The target was the molybdopterin synthase sulfur carrier subunit from Agaricomycetes.

Target sequence (residues cited without a prefix): MSITPQHTTEITVLYFAGASTATGLSSQQIQLPAPPSEPFKLSQLSALLVSLHPATNISKVLETSQWSVDAEMVDDPNAVVLKGGEEVAIIPPVSGG

Starting antibody Fv (heavy chain H: and light chain L:, each numbered sequentially): VH: QVQLQESGPGLVKPSETLSLTCTVSGFSISSRRIHWVRQAPGKGLEWLGVIRKSGKTNYNTPFTSRLTISVDTSKNQFSLKLSSVTAADTAVYYCARPLTRNSDHWGQGTLVTVSS VL: EIVLTQSPDFQSVTPKEKVTITCRASQSVRVALHWYQQKPDQSPKLLIKHAEFLMSGIPSRFSGSGSGTDFTLTINSLEAEDAATYYCQQSFNSSETFGQGTKLEIK

Co-folded model of the target and the binder:
Amino acid sequence: MSITPQHTTEITVLYFAGASTATGLSSQQIQLPAPPSEPFKLSQLSALLVSLHPATNISKVLETSQWSVDAEMVDDPNAVVLKGGEEVAIIPPVSGG
Amino acid sequence: QVQLQESGPGLVKPSETLSLTCTVSGFSISSRRIHWVRQAPGKGLEWLGVIRKSGKTNYNTPFTSRLTISVDTSKNQFSLKLSSVTAADTAVYYCARPLTRNSDHWGQGTLVTVSS
Amino acid sequence: EIVLTQSPDFQSVTPKEKVTITCRASQSVRVALHWYQQKPDQSPKLLIKHAEFLMSGIPSRFSGSGSGTDFTLTINSLEAEDAATYYCQQSFNSSETFGQGTKLEIK
Repeated sequence: MSITPQHTTEITVLYFAGASTATGLSSQQIQLPAPPSEPFKLSQLSALLVSLHPATNISKVLETSQWSVDAEMVDDPNAVVLKGGEEVAIIPPVSGG
Repeated sequence: QVQLQESGPGLVKPSETLSLTCTVSGFSISSRRIHWVRQAPGKGLEWLGVIRKSGKTNYNTPFTSRLTISVDTSKNQFSLKLSSVTAADTAVYYCARPLTRNSDHWGQGTLVTVSS
Repeated sequence: EIVLTQSPDFQSVTPKEKVTITCRASQSVRVALHWYQQKPDQSPKLLIKHAEFLMSGIPSRFSGSGSGTDFTLTINSLEAEDAATYYCQQSFNSSETFGQGTKLEIK
């Protein structure tokens, strides 16, 4: 087994409800595409997740989902920079939503 | 690695201000939020408030007029001040970094008794 | 303001039996509901985050379920060391409140 030194550009994504159903996963380790000149924002994660799950309806689930980063609910995904090491939860509507 | 430790006086007189410090190590205080929680003897956990990475605070509604949570980044310390205390404020006070990826982190708690 | 109401407040239980504790939220918290264990004279310990994710090092006899307003913590084969007070906590809004607690004692 090869152990690669961990750079901090990897995040963990947690999937719930419709997001878990769409992807077939409860969690996923994801490498951020990180050119050093621009930070990766949480708002860009939707497109990345869609590209990683192309034969699914994840994009529709993400449209109605809220996000949490390290268990803090996010108001504006454009205001959050992902640096690696974060735990990002996709929080879809469940009841009444 | 990650450690949180509460400190402050164990006895505070009624009407005075309770003042506590949470000293942290093993993480940058600018990278995580810190919560304060208390527990009166024999009672349940009561969330007091949070200071976020941005420095923004949110307080539990009954405490909004009496509670101040702050941070001193040069000392890796968070502070709690609760003004105009009564016997009802007697409790064990915790600082915590809950809901981390692998584990939560709580201080051991410090008992504050409000008594004349 | 989101109020969390646990049931029961108190339960005396026999080892190896299944124990179920419920938490009801006054409004939806989706899956932003977490379970803590607190033994006497100890700090609380997180057992389950986001309704169903078991924390590392927590025995598999613990499980969580639910979403929205109704949540359940289950201990499938109670052990004596599980005697403790259990709390639910929500993190859905800026006021991250706890339930009132459920105390489990061993018969």

All structures and binding changes were predicted computationally, not measured.

In round 1, H:R101->L with L:V31->F yielded a binder predicted to grip the target about as firmly as the parent, here the starting design. In CDR-L1, phenylalanine kept the valine's contacts with F16 and I91 and also reached A17, P92 and V94. In CDR-H3, leucine still lay against E87 but lost the arginine's hydrogen bond to the G85 backbone. The effects may have cancelled, and neither replacement was kept.

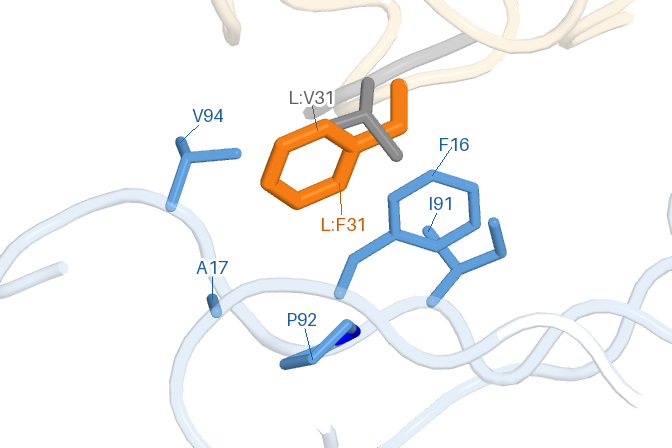
L:V31->F near F16, I91 and V94, with the old side chain gray, the new one orange and target residues blue. These views use one predicted model apiece and draw its polar contacts as dashes; a bond that most other predictions lack is treated as absent in the text.

In round 2, the model suggested that H:R32->H with L:A32->M left affinity far higher than before. The alanine in CDR-L1 had made no stable contact, whereas methionine packed against S68, A71, M73 and I91. Histidine in CDR-H1 gave up a salt bridge to D70. The long, flexible methionine plausibly filled a largely nonpolar gap, although its effect was not isolated. This variant became the parent.

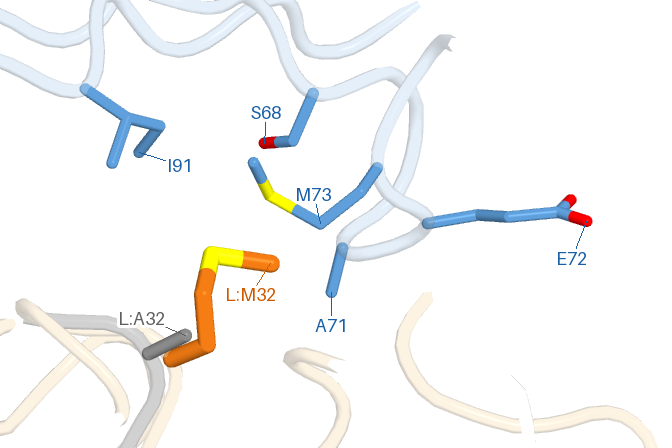
L:A32->M with S68, A71, M73 and I91.

With H:R33->L and L:F92->M in round 3, expected affinity decreased. The CDR-H1 arginine had hydrogen-bonded to the backbone of D70 and A71 and formed a salt bridge with E72. Leucine only grazed E72, which now lay near the like-charged L:E96. Methionine in CDR-L3 preserved the contact with M73, so the lost polar bonds seemed the likelier cause. The parent was retained.

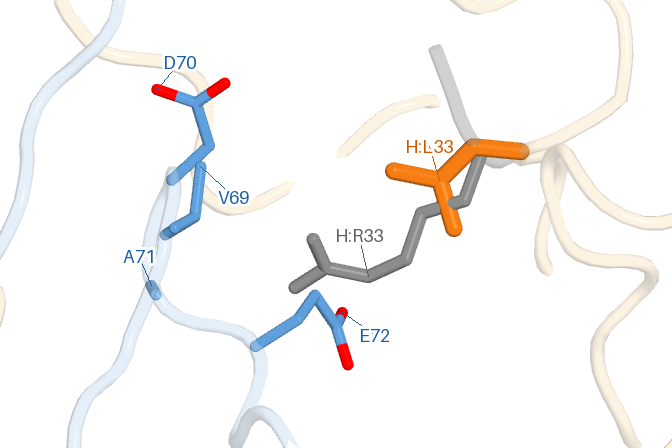
H:R33->L beside D70, A71 and E72.

For H:R33->Q with L:F53->S in round 4, the predicted outcome was essentially unchanged affinity. Glutamine lost the arginine's backbone bonds and salt bridge but hydrogen-bonded to E72, as did H:H35, perhaps compensating where leucine could not. Serine in CDR-L2 lost the phenylalanine's contact with L14. Neither replacement was carried forward.

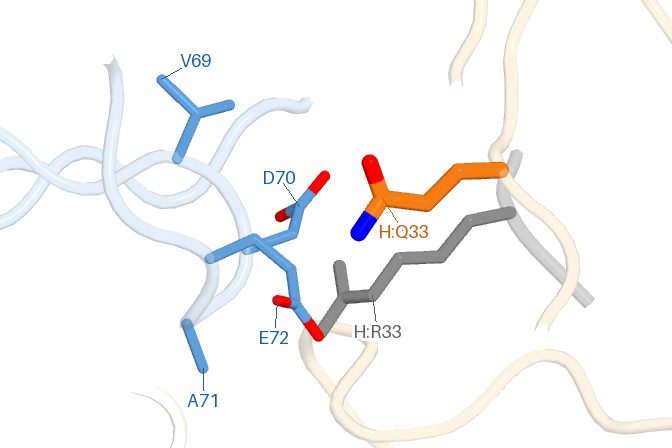
H:R33->Q beside D70, A71 and E72.

The round 5 variant, H:R101->H with L:H50->D, was predicted to bind far worse. In the parent, the arginine paired with E10 and hydrogen-bonded to T12 and Q29, while the CDR-L2 histidine rested on L14, F16 and A71. The variant could not be placed reliably, so its contacts were unknown. A carboxylate on that nonpolar patch may have been costly. Both replacements were dropped.

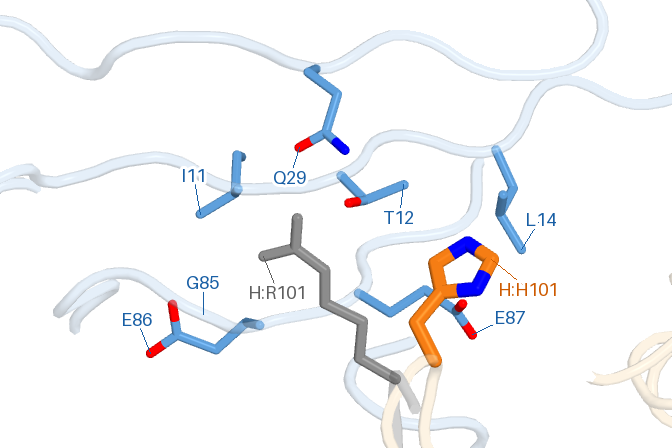
H:R101->H laid onto the parent's pose, near T12, Q29 and E87.

In round 6, H:S31->D with L:E52->K raised the computed affinity. Aspartate in CDR-H1 formed a salt bridge with K83, where serine had lacked a steady partner. Lysine in CDR-L2 leaned on F16 as glutamate had, but with the opposite charge. Either the new ion pair or the charge reversal could have helped, and both entered the parent.

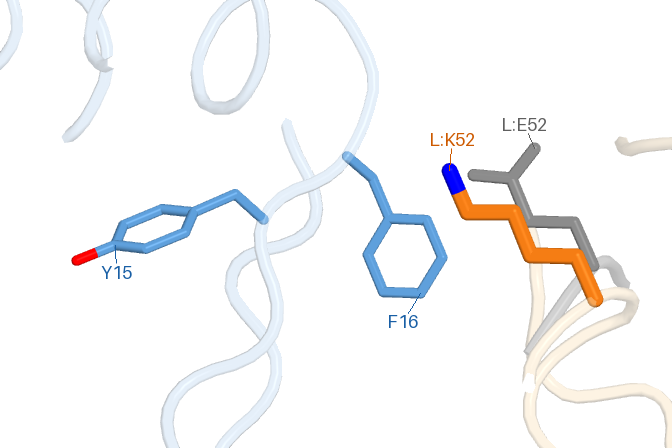
L:E52->K next to Y15 and F16.

In round 7, L:H50->Q with L:F53->Q gave a binder expected to hold the target about as tightly as the parent. L:Q50 kept F16 and A71 and traded contact with L14 for a hydrogen bond to S68. L:Q53 merely brushed L14 and F16, which the phenylalanine had covered along with S26. The new bond may have offset the thinner packing. The parent was unchanged.

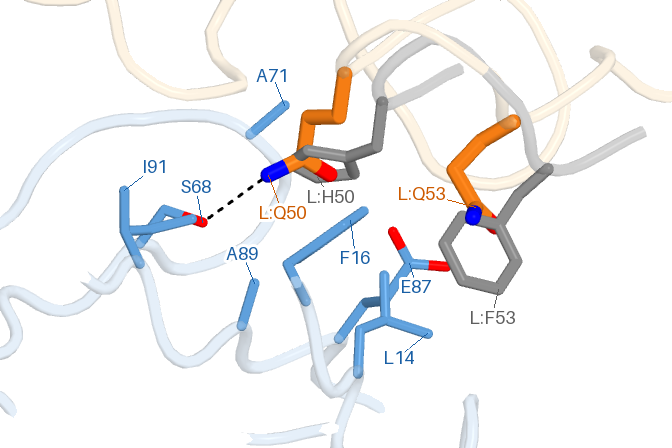
L:H50->Q and L:F53->Q with L14, F16, S68 and A71.

In round 8, modelling indicated that H:K56->R with H:N102->D left affinity higher than before. Neither position, in CDR-H2 and CDR-H3 respectively, touched the target consistently before or after. Elsewhere, H:R101 gained contact with E86 and L:R30 lost contact with V94, shifts that did not clearly explain the improvement. Both replacements were carried forward.

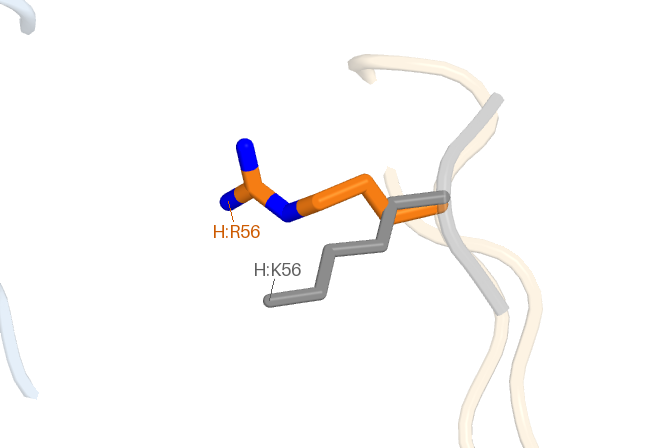
H:K56->R, with no target residue close enough to be drawn.

After H:D31->W and L:H50->Y in round 9, predicted affinity fell. Tryptophan lost the K83 salt bridge and found no other partner. Tyrosine kept the histidine's contacts, reached A89 and hydrogen-bonded to S68 and the A71 backbone, while L:V31 came away from I91. The lost ion pair or the cost of accommodating larger rings may have outweighed the added contacts. The variant was discarded.

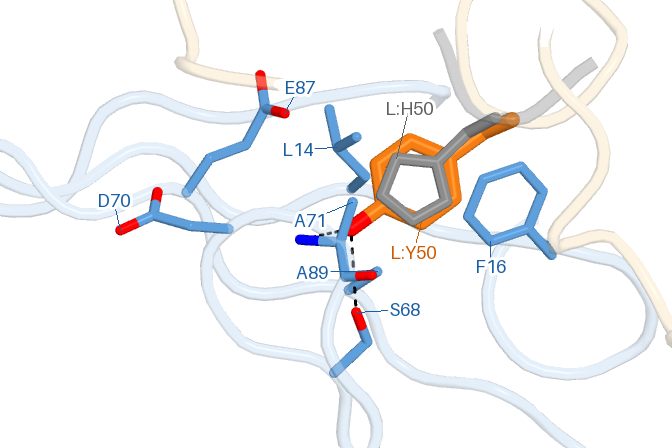
L:H50->Y among L14, F16, S68, A71 and A89.

For H:D31->S with L:R30->K in round 10, the prediction was little change in affinity. Lysine in CDR-L1 kept the hydrogen bond to Q66 and the packing against I91, but not the arginine's bonds to the I91 and P92 backbone. Serine removed the K83 salt bridge, which suggested that this bridge alone explained neither round 6 nor round 9. The parent stood.

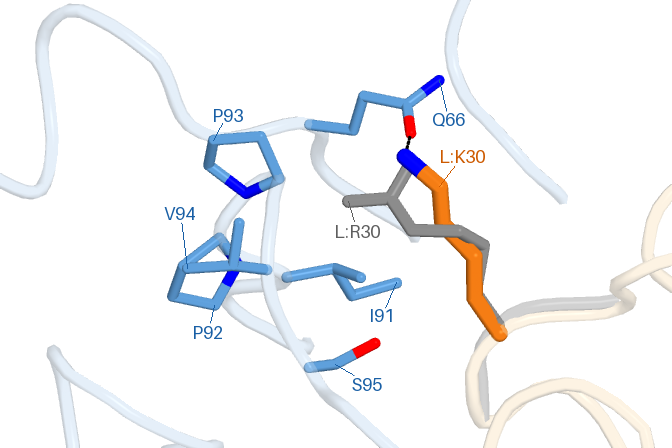
L:R30->K with Q66, I91 and P92.

The round 11 variant, H:R33->S with L:L99's heavy-chain position changed as H:L99->G, bound worse in the model. Serine hydrogen-bonded to E72 but lacked the arginine's salt bridge and backbone bonds. Glycine removed the leucine's contact with A71 and may have loosened CDR-H3, where H:R101 lost its hold on T12. Neither replacement was kept.

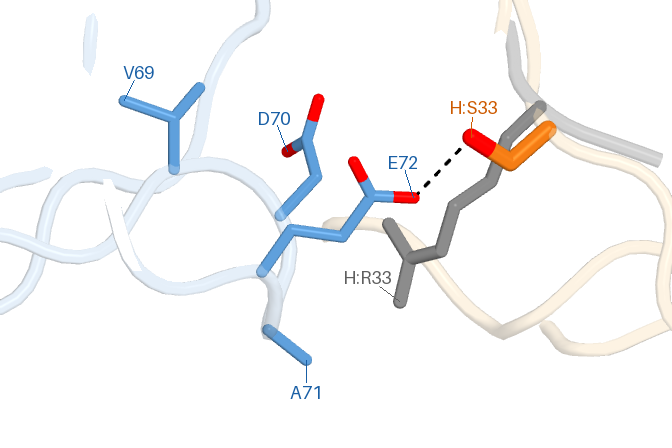
H:R33->S beside D70, A71 and E72.

In round 12, H:R101->H with L:R30->T lowered the predicted affinity. Histidine stayed bonded to T12 but no longer lay along G85, E86 and E87. Threonine still touched I91 but lost the hydrogen bonds to Q66 and the target backbone. Both side chains were probably too short to stand in for arginine, and the parent was retained.

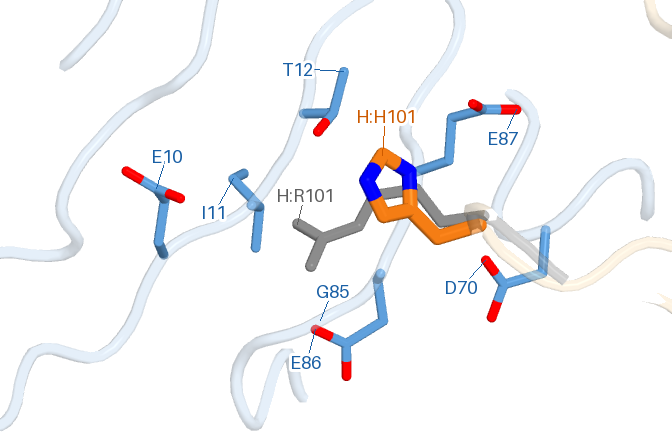
H:R101->H near T12, G85, E86 and E87.

In round 13, H:R101->T with L:M32->V produced a binder computed to grip far less firmly than the parent. Threonine exchanged the arginine's contacts for a hydrogen bond to the G85 backbone. Valine touched M73 and I91 but not S68 or A71, and H:R33 lost its bond to the A71 backbone. As in round 2, the methionine's reach appeared to matter, though the loss could not be assigned to one replacement. Both were rejected.

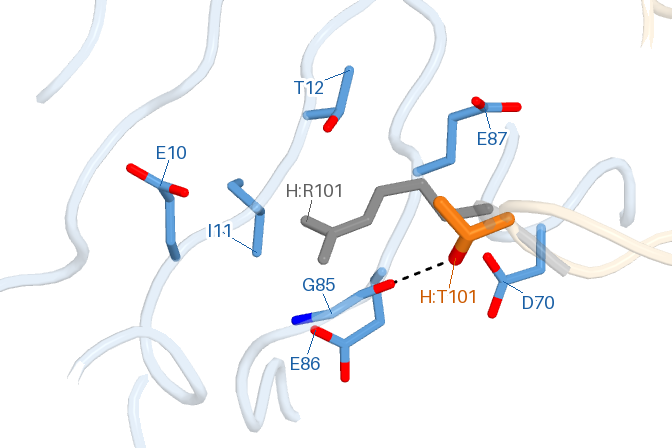
H:R101->T near T12, G85, E86 and E87.

In round 14, the model suggested that H:R33->S with H:R56->E left affinity lower than before. Serine again reduced the arginine's network to a hydrogen bond with E72. H:E56, like the arginine before it, made no stable contact, but removing positive charge and adding an acid may have weakened attraction to this acidic surface. The parent remained.

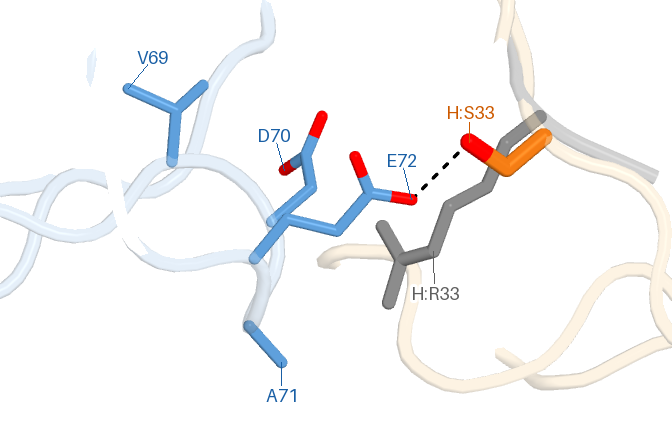
H:R33->S with V69 through E72.

With H:R33->S and L:N93->S in round 15, expected affinity stayed about level. H:S33 once more bonded only to E72, and neither asparagine nor serine engaged the target from CDR-L3. Serine thus seemed tolerable in place of H:R33, implying that the accompanying replacements contributed to the losses in rounds 11 and 14. The variant was not adopted.

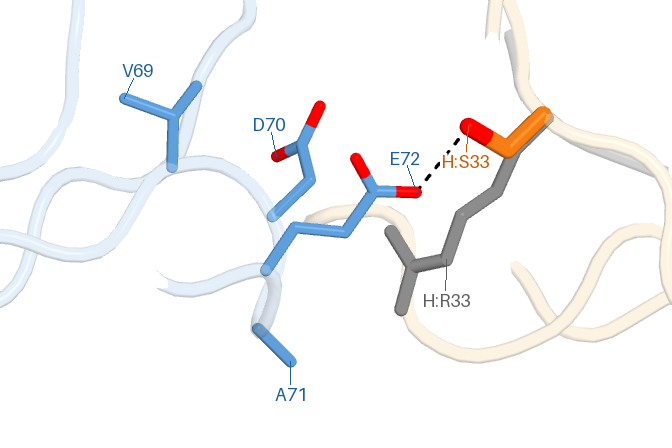
H:R33->S near V69, D70, A71 and E72.

The best design was the round 8 variant, predicted to bind far better than the start through a confidently modelled interface. It carried H:S31->D, H:R32->H, H:K56->R, H:N102->D, L:A32->M and L:E52->K.

Final sequence: VH: QVQLQESGPGLVKPSETLSLTCTVSGFSISDHRIHWVRQAPGKGLEWLGVIRKSGRTNYNTPFTSRLTISVDTSKNQFSLKLSSVTAADTAVYYCARPLTRDSDHWGQGTLVTVSS VL: EIVLTQSPDFQSVTPKEKVTITCRASQSVRVMLHWYQQKPDQSPKLLIKHAKFLMSGIPSRFSGSGSGTDFTLTINSLEAEDAATYYCQQSFNSSETFGQGTKLEIK

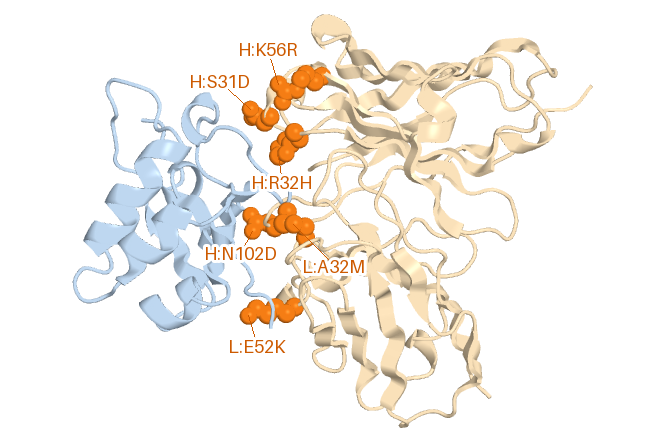
The final complex, with the target pale blue, the binder pale orange and side chains that differ from the start as orange spheres.

Because replacements came in pairs, the preferences of single positions remained inferences. The predictions favored a long nonpolar side chain at L:M32, reaching S68, A71 and M73, and arginine at H:R101, spanning T12 and G85 to E87. They also favored a long hydrogen-bond donor at L:R30 for Q66, and a polar residue at H:R33 for E72, which H:R52 engaged as well. Packing came from H:L99 on A71 and from L:V31 and L:H50 around F16, while L:F53 and the K83 salt bridge appeared dispensable. The predictions argued against shortening L:M32, H:R101 or H:L99, against threonine at L:R30 or leucine at H:R33, against acids at L:H50 or H:R56, and against combining bulky aromatics at H:D31 and L:H50.